Antibody recognition of a helix-turn-helix surface

The site considered here, on a helix-turn-helix transcriptional regulator from Bacillota, poses a mixed chemical problem. Lysines and arginines lie beside nonpolar loop residues and exposed backbone, so an antibody must cover greasy surface while compensating polar groups for the water they lose.

Target sequence: MENRIKNLRKPFGLSQHRLGKRSGVTRKTINRIETENTVPTLNVTNDIANALGVCICQVFDLDGTGHYKCLNCNCGNN

Starting antibody Fv: VH: EVQLQQSGPELVKPGASVKISCKASGYGEYLSQFNWMKQSPEKSLEWIGEINFRRGTTTDNQKFKAKATLTVDKSSSTAYMQLKSLTSEDSAVYYCARRHAFYWGQGTSVTVSS VL: DIVLTQSPASLAVSLGQRATISCRASESLEFEDHDVLQWYQQKPGQPPKVLIYAASILASGVPARFSGSGSGTDFSLNIHPVEEDDIAMYFCQQFSDDRYTFGGGTKLEIK

Predicted complex (target, then binder):
């Protein structure tokens, strides 16, 4: 699953370790998700988005289009 | 958009305690950290600490560890900071902030007068 | 802790001219190909407002007359052209080692 985790954490100085601590997962788990070597659970997906301060549609390419937009709600659009 | 509404001004006596609230409203489910800042009249902003809203865990500035206690109420989307054993050095405006300090509450003035 | 030293402490600039505010860090702010520095504007009685993040990226809704530059330990905020609405305090801020630290601030006034 493609994602923007690297692009959303780096400008704010968030290491994979720090993002993991905020998300309740290990740095290793963050790295596997960021590099597309695992697909996160719904709870982990939500926790990562919350730790980055954005909606999950802005973090993960959920519909496969690469647009990172919420098609079914207004979160992140306004 | 996330809005942060802080509790009103406090005028208190030395030795007392005060509890400041910071309520998140709007689309706030994706924001998991509350940060607290102190701004005194002649000092720059100082970071007090961060609380993870979902887990209740904290990362504290050691300078404030004995002064400030951070808590959350998940059901109301509210973070709290309790300041104890107040002295005149604690008179300041206190801010909560979220999303990499992009969203700030309006501030809570605390005045400790003898 | 990383110390941020701002200069000047106070600056008076004519309308339409350029204001330049400096922030120097005691250690490099580079993190994974980014310089992690934010600039804030604070008007009297208001909370700080983010202008710039990652040293040079303009925050949403901030006028293009604000710009940030620099890398490593030396950073600048530029305001050109200066407008009357720009009368405020300006702060730099960094995040590293799980800590936020702030510069001492620069007061901008109009001549």

All structures, and every gain, loss or lack of effect, are computed rather than measured. Numbering is sequential along each chain, with antibody residues labelled heavy or light and all others belonging to the target. Each variant is built on and compared with the running best, initially the starting design, and only improvements are carried forward.

The first variant makes heavy Glu29Tyr in CDR-H1, where the glutamate only grazes Asn50. Predicted affinity is essentially unchanged. The tyrosine finds no lasting contact, suggesting a peripheral position.

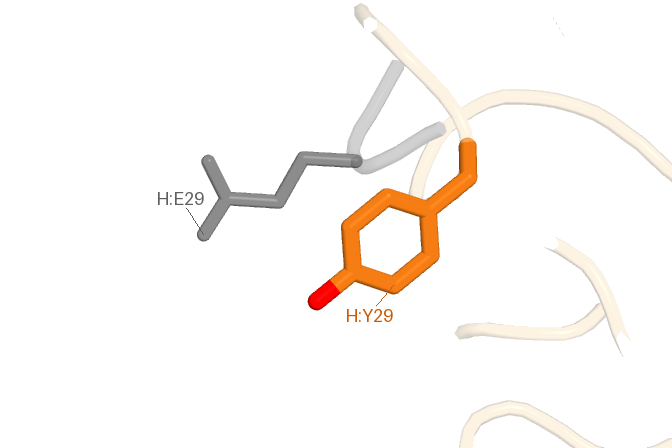
Heavy Glu29Tyr, with the old binder laid onto the new pose, the old side chain gray and the new orange; target residues, otherwise blue, are too distant to be drawn. Here and below, any dashes link polar atoms that lie close in one sampled model; a bond that most other predictions lack is treated as absent in the text.

Heavy Glu50Arg in CDR-H2 is paired with light Phe31Asp in CDR-L1. The glutamate forms a salt bridge with Arg22, and the phenylalanine lies across Lys10, Gly13, Leu14 and Ser15. Computed binding goes down sharply. No reliable pose emerges; repulsion from Arg22 and lost loop packing are both plausible causes.

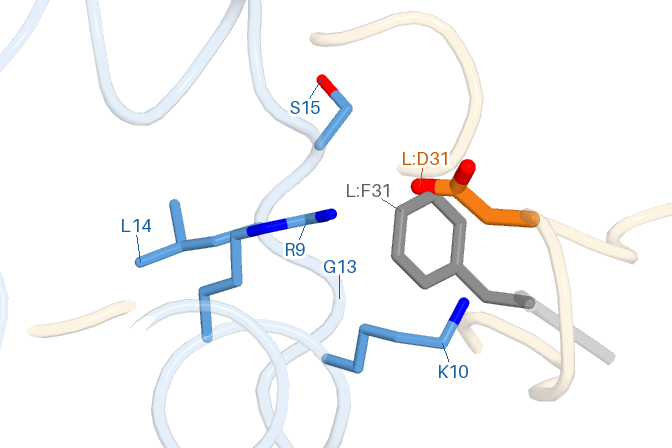
Light Phe31Asp with target Arg9, Lys10, Gly13, Leu14 and Ser15.

The next variant combines heavy Thr59Arg, at a CDR-H2 position brushing Arg18 and Lys21, with light His34Phe, at a CDR-L1 position resting on Lys10 and Pro11. The pair is predicted to stabilize the complex and enters the running best. The phenylalanine keeps the same partners, while the arginine sits near the like charge of Arg22. A less polar ring may better suit proline and the lysine's hydrocarbon stem, although neither change is tested alone.

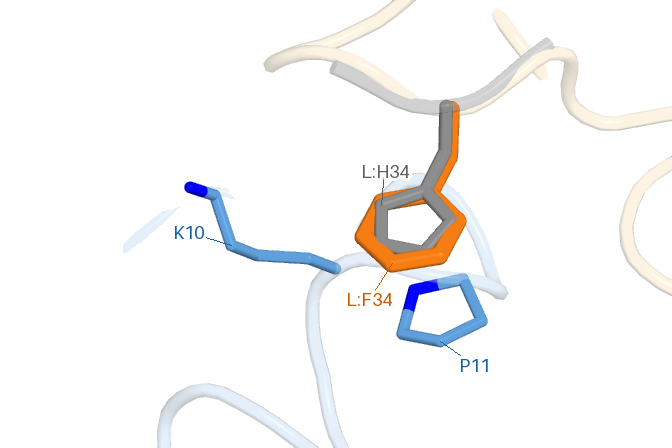
Light His34Phe with target Lys10 and Pro11.

Heavy Phe102Ser replaces a CDR-H3 ring lying against Phe12, and light Asp97Ala replaces a CDR-L3 acid at the fringe of Arg18. Predicted affinity falls. Neither new residue holds a target contact, and the lost aromatic packing seems the likelier cost.

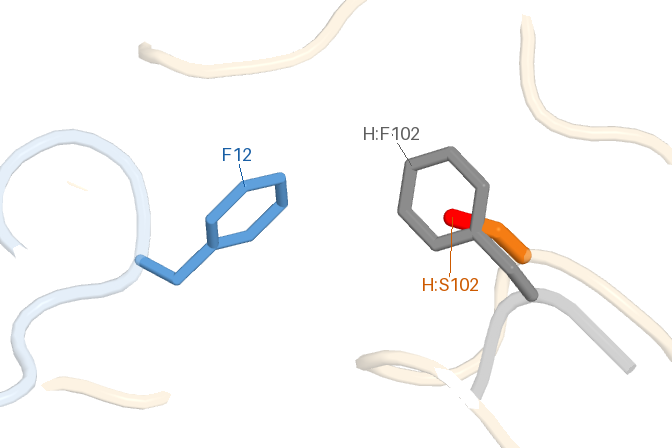
Heavy Phe102Ser with target Phe12.

Heavy Arg59Trp removes the charge near Arg22, while heavy His100Ile alters a CDR-H3 residue that touches Phe12 and hydrogen-bonds to the Leu52 backbone. Together they are predicted to destabilize the complex. Tryptophan meets Lys21 and isoleucine still reaches Phe12, but the hydrogen bond is gone. Nonpolar contact may be poor compensation for leaving a backbone group without its partner.

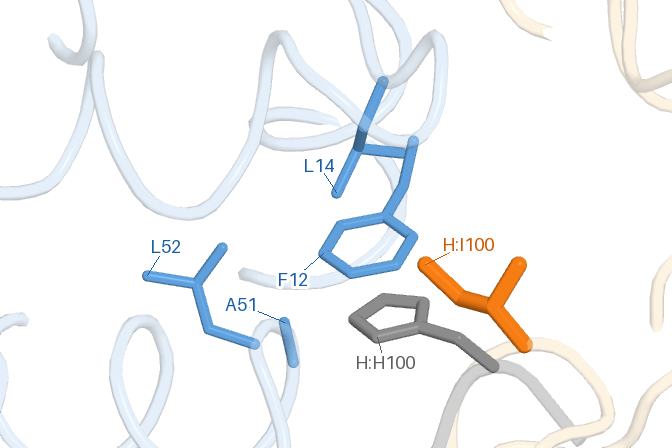
Heavy His100Ile with target Phe12, Leu14, Ala51 and Leu52.

Heavy Arg59Phe changes the same neighbour of Arg22, alongside light Ala54Lys in CDR-L2, where alanine sits against Pro11. Predicted affinity falls steeply. The complex cannot be modelled with confidence, so contacts offer no explanation, though a long, charged lysine may fit badly where a methyl group meets proline.

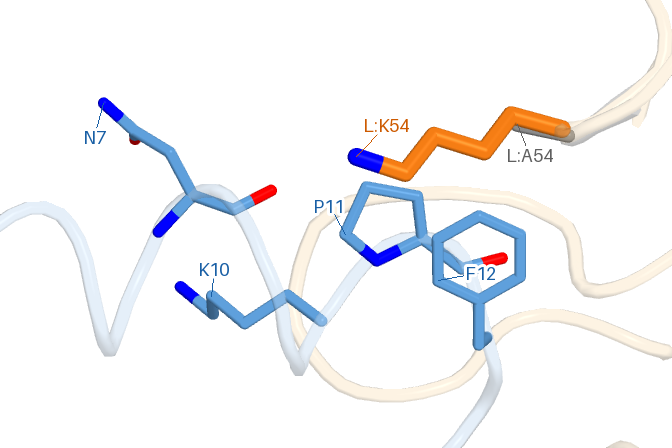
Light Ala54Lys, laid onto the earlier design's pose, with target Asn7, Lys10, Pro11 and Phe12.

In CDR-H1, heavy Leu31Phe and heavy Ser32Val enlarge residues touching Gly53 and Asn50, respectively. Computed binding goes down. Both replacements keep those partners, leaving the cause unclear; added bulk or the missing serine hydroxyl could contribute.

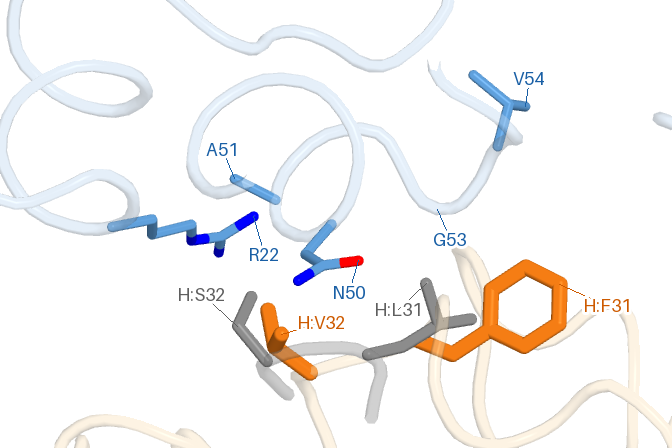
Heavy Leu31Phe and Ser32Val with target Arg22, Asn50, Ala51, Gly53 and Val54.

Heavy Glu50Asp shortens the acid paired with Arg22, and light Val36Ala trims a CDR-L1 residue covering Phe12 and Gly13. This variant is predicted to destabilize the complex greatly. The aspartate loses the salt bridge and the alanine only skims Gly13. Elsewhere, Lys10 gains a backbone hydrogen bond with light Glu32 and a salt bridge with light Asp33, but these apparently cannot offset the shorter reach at one or both changed positions.

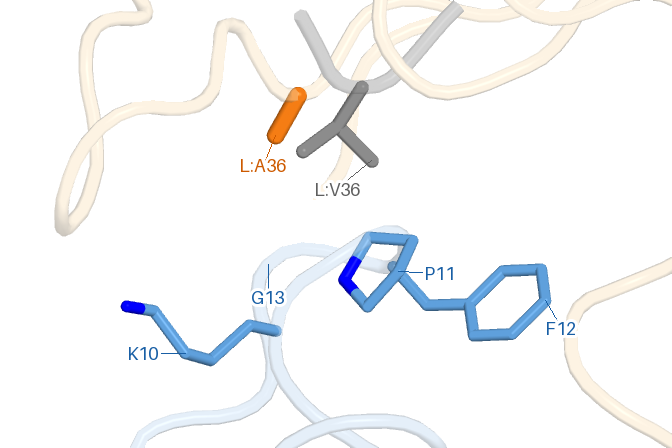
Light Val36Ala with target Lys10, Pro11, Phe12 and Gly13.

Heavy Tyr27Met and heavy Gln33Val both lie in CDR-H1. The tyrosine contacts Val54, Cys55 and Cys75 and hydrogen-bonds to the Cys55 backbone; the glutamine contacts Arg22 and hydrogen-bonds to the Ala51 backbone. Computed binding stays about level, and neither change is kept. Methionine settles against Asn74 and Cys75, and valine remains on Arg22. The lost hydrogen bonds may be worth little more than bonds to water, or the new packing may compensate.

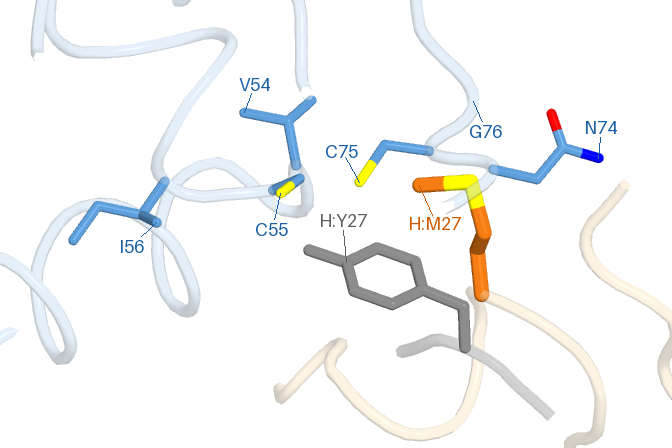
Heavy Tyr27Met with target residues including Val54, Cys55, Asn74 and Cys75.

Heavy Phe102Asn, made alone, substitutes an amide for the ring beside Phe12. Predicted affinity falls by a wide margin. The asparagine merely grazes Asn78, and although light Phe95 now meets Phe12, the variant does not recover. This isolated change supports the inference that heavy position 102 needs a substantial nonpolar surface.

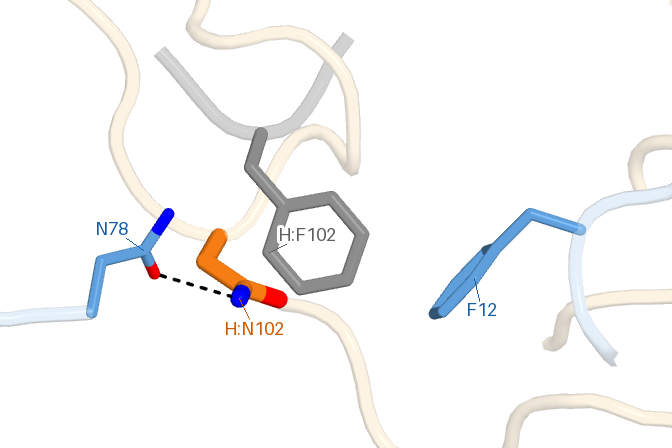
Heavy Phe102Asn with target Phe12 and Asn78.

Heavy Ser32Tyr places a large ring where serine rests against Asn50. The change is predicted to destabilize the complex. Tyrosine retains Asn50 and adds a hydrogen bond to Asn46, so the contacts alone do not explain the loss. Its bulk may hinder the loop's close approach to the helix.

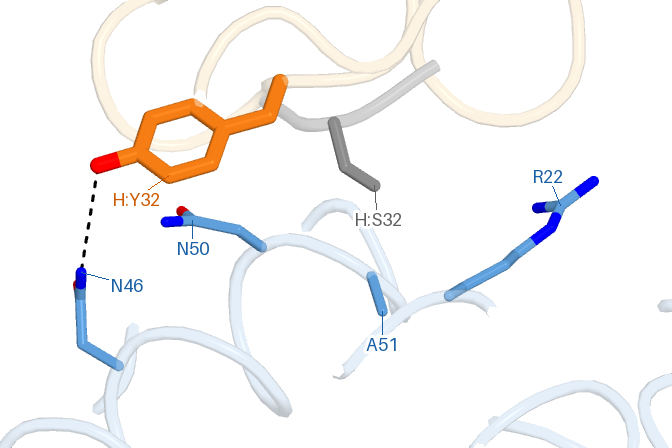
Heavy Ser32Tyr with target Arg22, Asn46, Asn50 and Ala51.

Light Val36Ile adds one carbon to the side chain over Phe12 and Gly13. Predicted affinity rises, making this the running best. Isoleucine keeps both partners and extends to Pro11, while light Asp33 gains a salt bridge with Lys10. Fuller coverage of the loop is a likely reason, consistent with the earlier loss in the variant carrying alanine here.

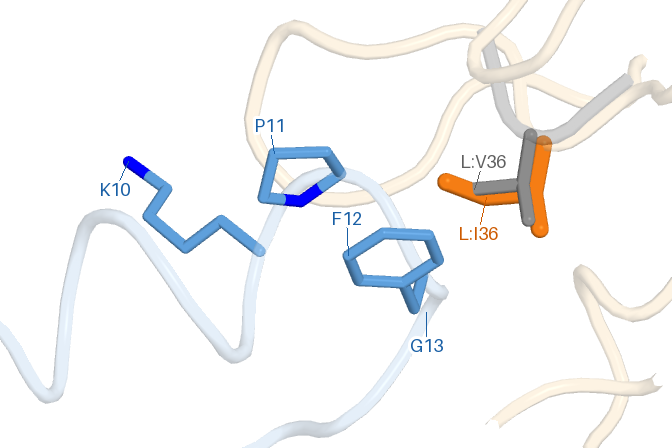
Light Val36Ile with target Lys10, Pro11, Phe12 and Gly13.

Heavy Ser32Tyr is then made on this new background, where serine only lightly touches Asn50, Ala51 and Gly53. Computed binding again goes down. The tyrosine hydrogen-bonds to Asn46 and Asp47 and lies against Asp47 and Asn50. Additional contacts need not mean a better fit, and this position appears to prefer a small residue.

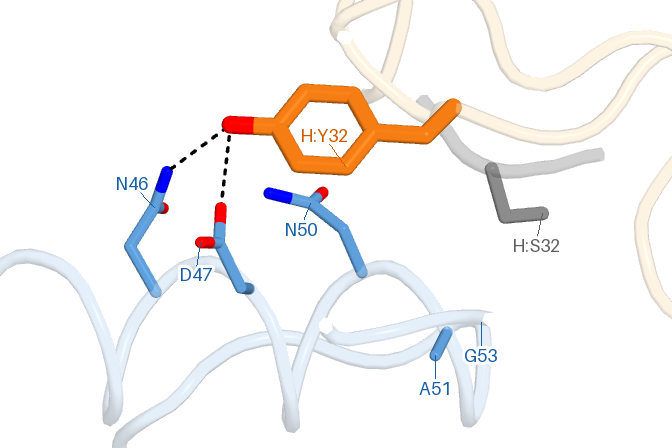
Heavy Ser32Tyr with target Asn46, Asp47, Asn50, Ala51 and Gly53.

Heavy Arg99Val alters a CDR-H3 residue resting on Gly53, while light Glu32Asp shortens a CDR-L1 acid that pairs with Arg9 and leans on Lys10. Predicted affinity holds roughly steady, and the running best stands. All these contacts survive, suggesting that both positions tolerate a shorter side chain.

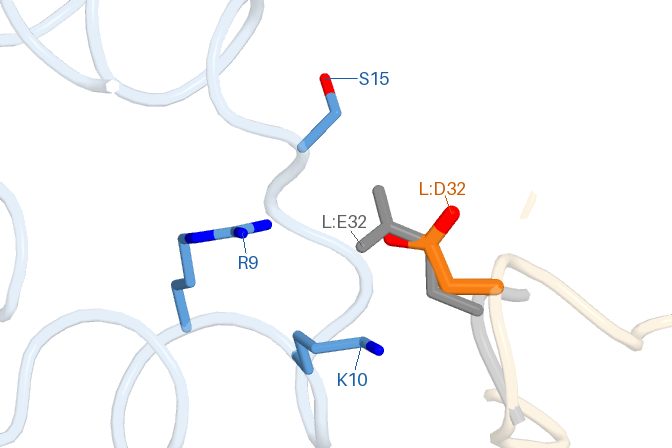
Light Glu32Asp with target Arg9, Lys10 and Ser15.

Heavy Leu31Ser replaces a leucine now just brushing Asn50, and light Phe31Leu replaces a ring now touching Gly13, Ser15 and Arg18. Computed binding goes up, and both changes join the running best. The serine skims Asn50 and Gly53, and the new leucine keeps only Gly13. Light Asp33 also loses its bridge to Lys10, and light Ile36 its contact with Pro11. The contacts therefore do not account for the gain, which cannot be assigned to either change.

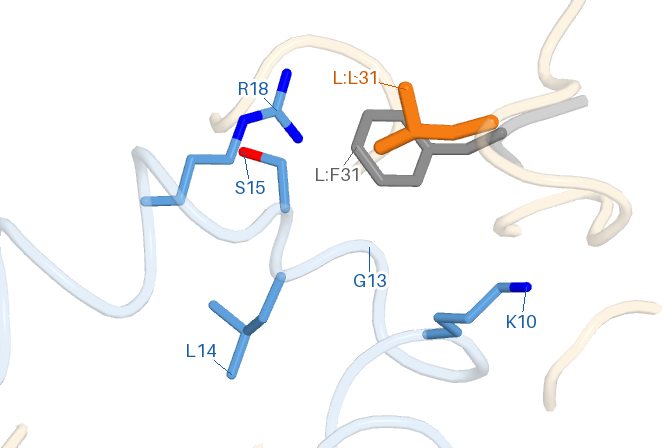
Light Phe31Leu with target Lys10, Gly13, Leu14, Ser15 and Arg18.

Heavy Glu29Tyr recurs in a design where the glutamate has no persistent partner. It is predicted to leave the stability of the complex about the same and is not retained. Tyrosine likewise stays clear of the target, as expected of a peripheral position.

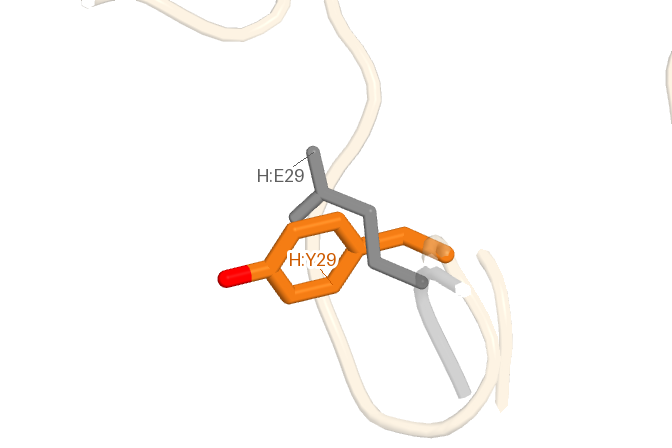
Heavy Glu29Tyr, with no target residue near enough to be drawn.

The best design overall carries heavy Leu31Ser and Thr59Arg with light Phe31Leu, His34Phe and Val36Ile. Its predicted affinity is far above that of the start, and its interface is modelled with confidence.

Final sequence: VH: EVQLQQSGPELVKPGASVKISCKASGYGEYSSQFNWMKQSPEKSLEWIGEINFRRGTTRDNQKFKAKATLTVDKSSSTAYMQLKSLTSEDSAVYYCARRHAFYWGQGTSVTVSS VL: DIVLTQSPASLAVSLGQRATISCRASESLELEDFDILQWYQQKPGQPPKVLIYAASILASGVPARFSGSGSGTDFSLNIHPVEEDDIAMYFCQQFSDDRYTFGGGTKLEIK

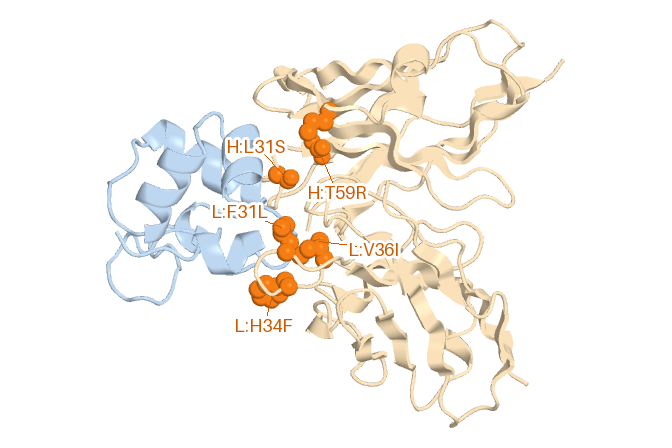
The whole final complex, with the target pale blue, the antibody pale orange and side chains that differ from the start as orange spheres.

The predictions favor, above all, close nonpolar coverage of the target's Pro11, Phe12 and Gly13. Single changes support phenylalanine at heavy 102 and isoleucine at light 36, while light Phe34, Tyr53 and Ala54 surround the same patch. Leucine suffices at light 31, at least alongside serine at heavy 31.

Around this patch, the favored designs place acids within reach of target arginines: glutamate at heavy 50 for Arg22, joined by light Asp98 in the final model, and either acid at light 32 for Arg9. They also keep a small serine at heavy 32 against Asn50, and a histidine at heavy 100 bonded to the Leu52 backbone. The predictions disfavor small polar residues at heavy 102 and bulk at heavy 32. Less certainly, since the evidence comes from paired changes, they argue against shortening or reversing the charge of heavy Glu50, making heavy 100 purely nonpolar, shrinking light 36, or placing aspartate at light 31 or lysine at light 54.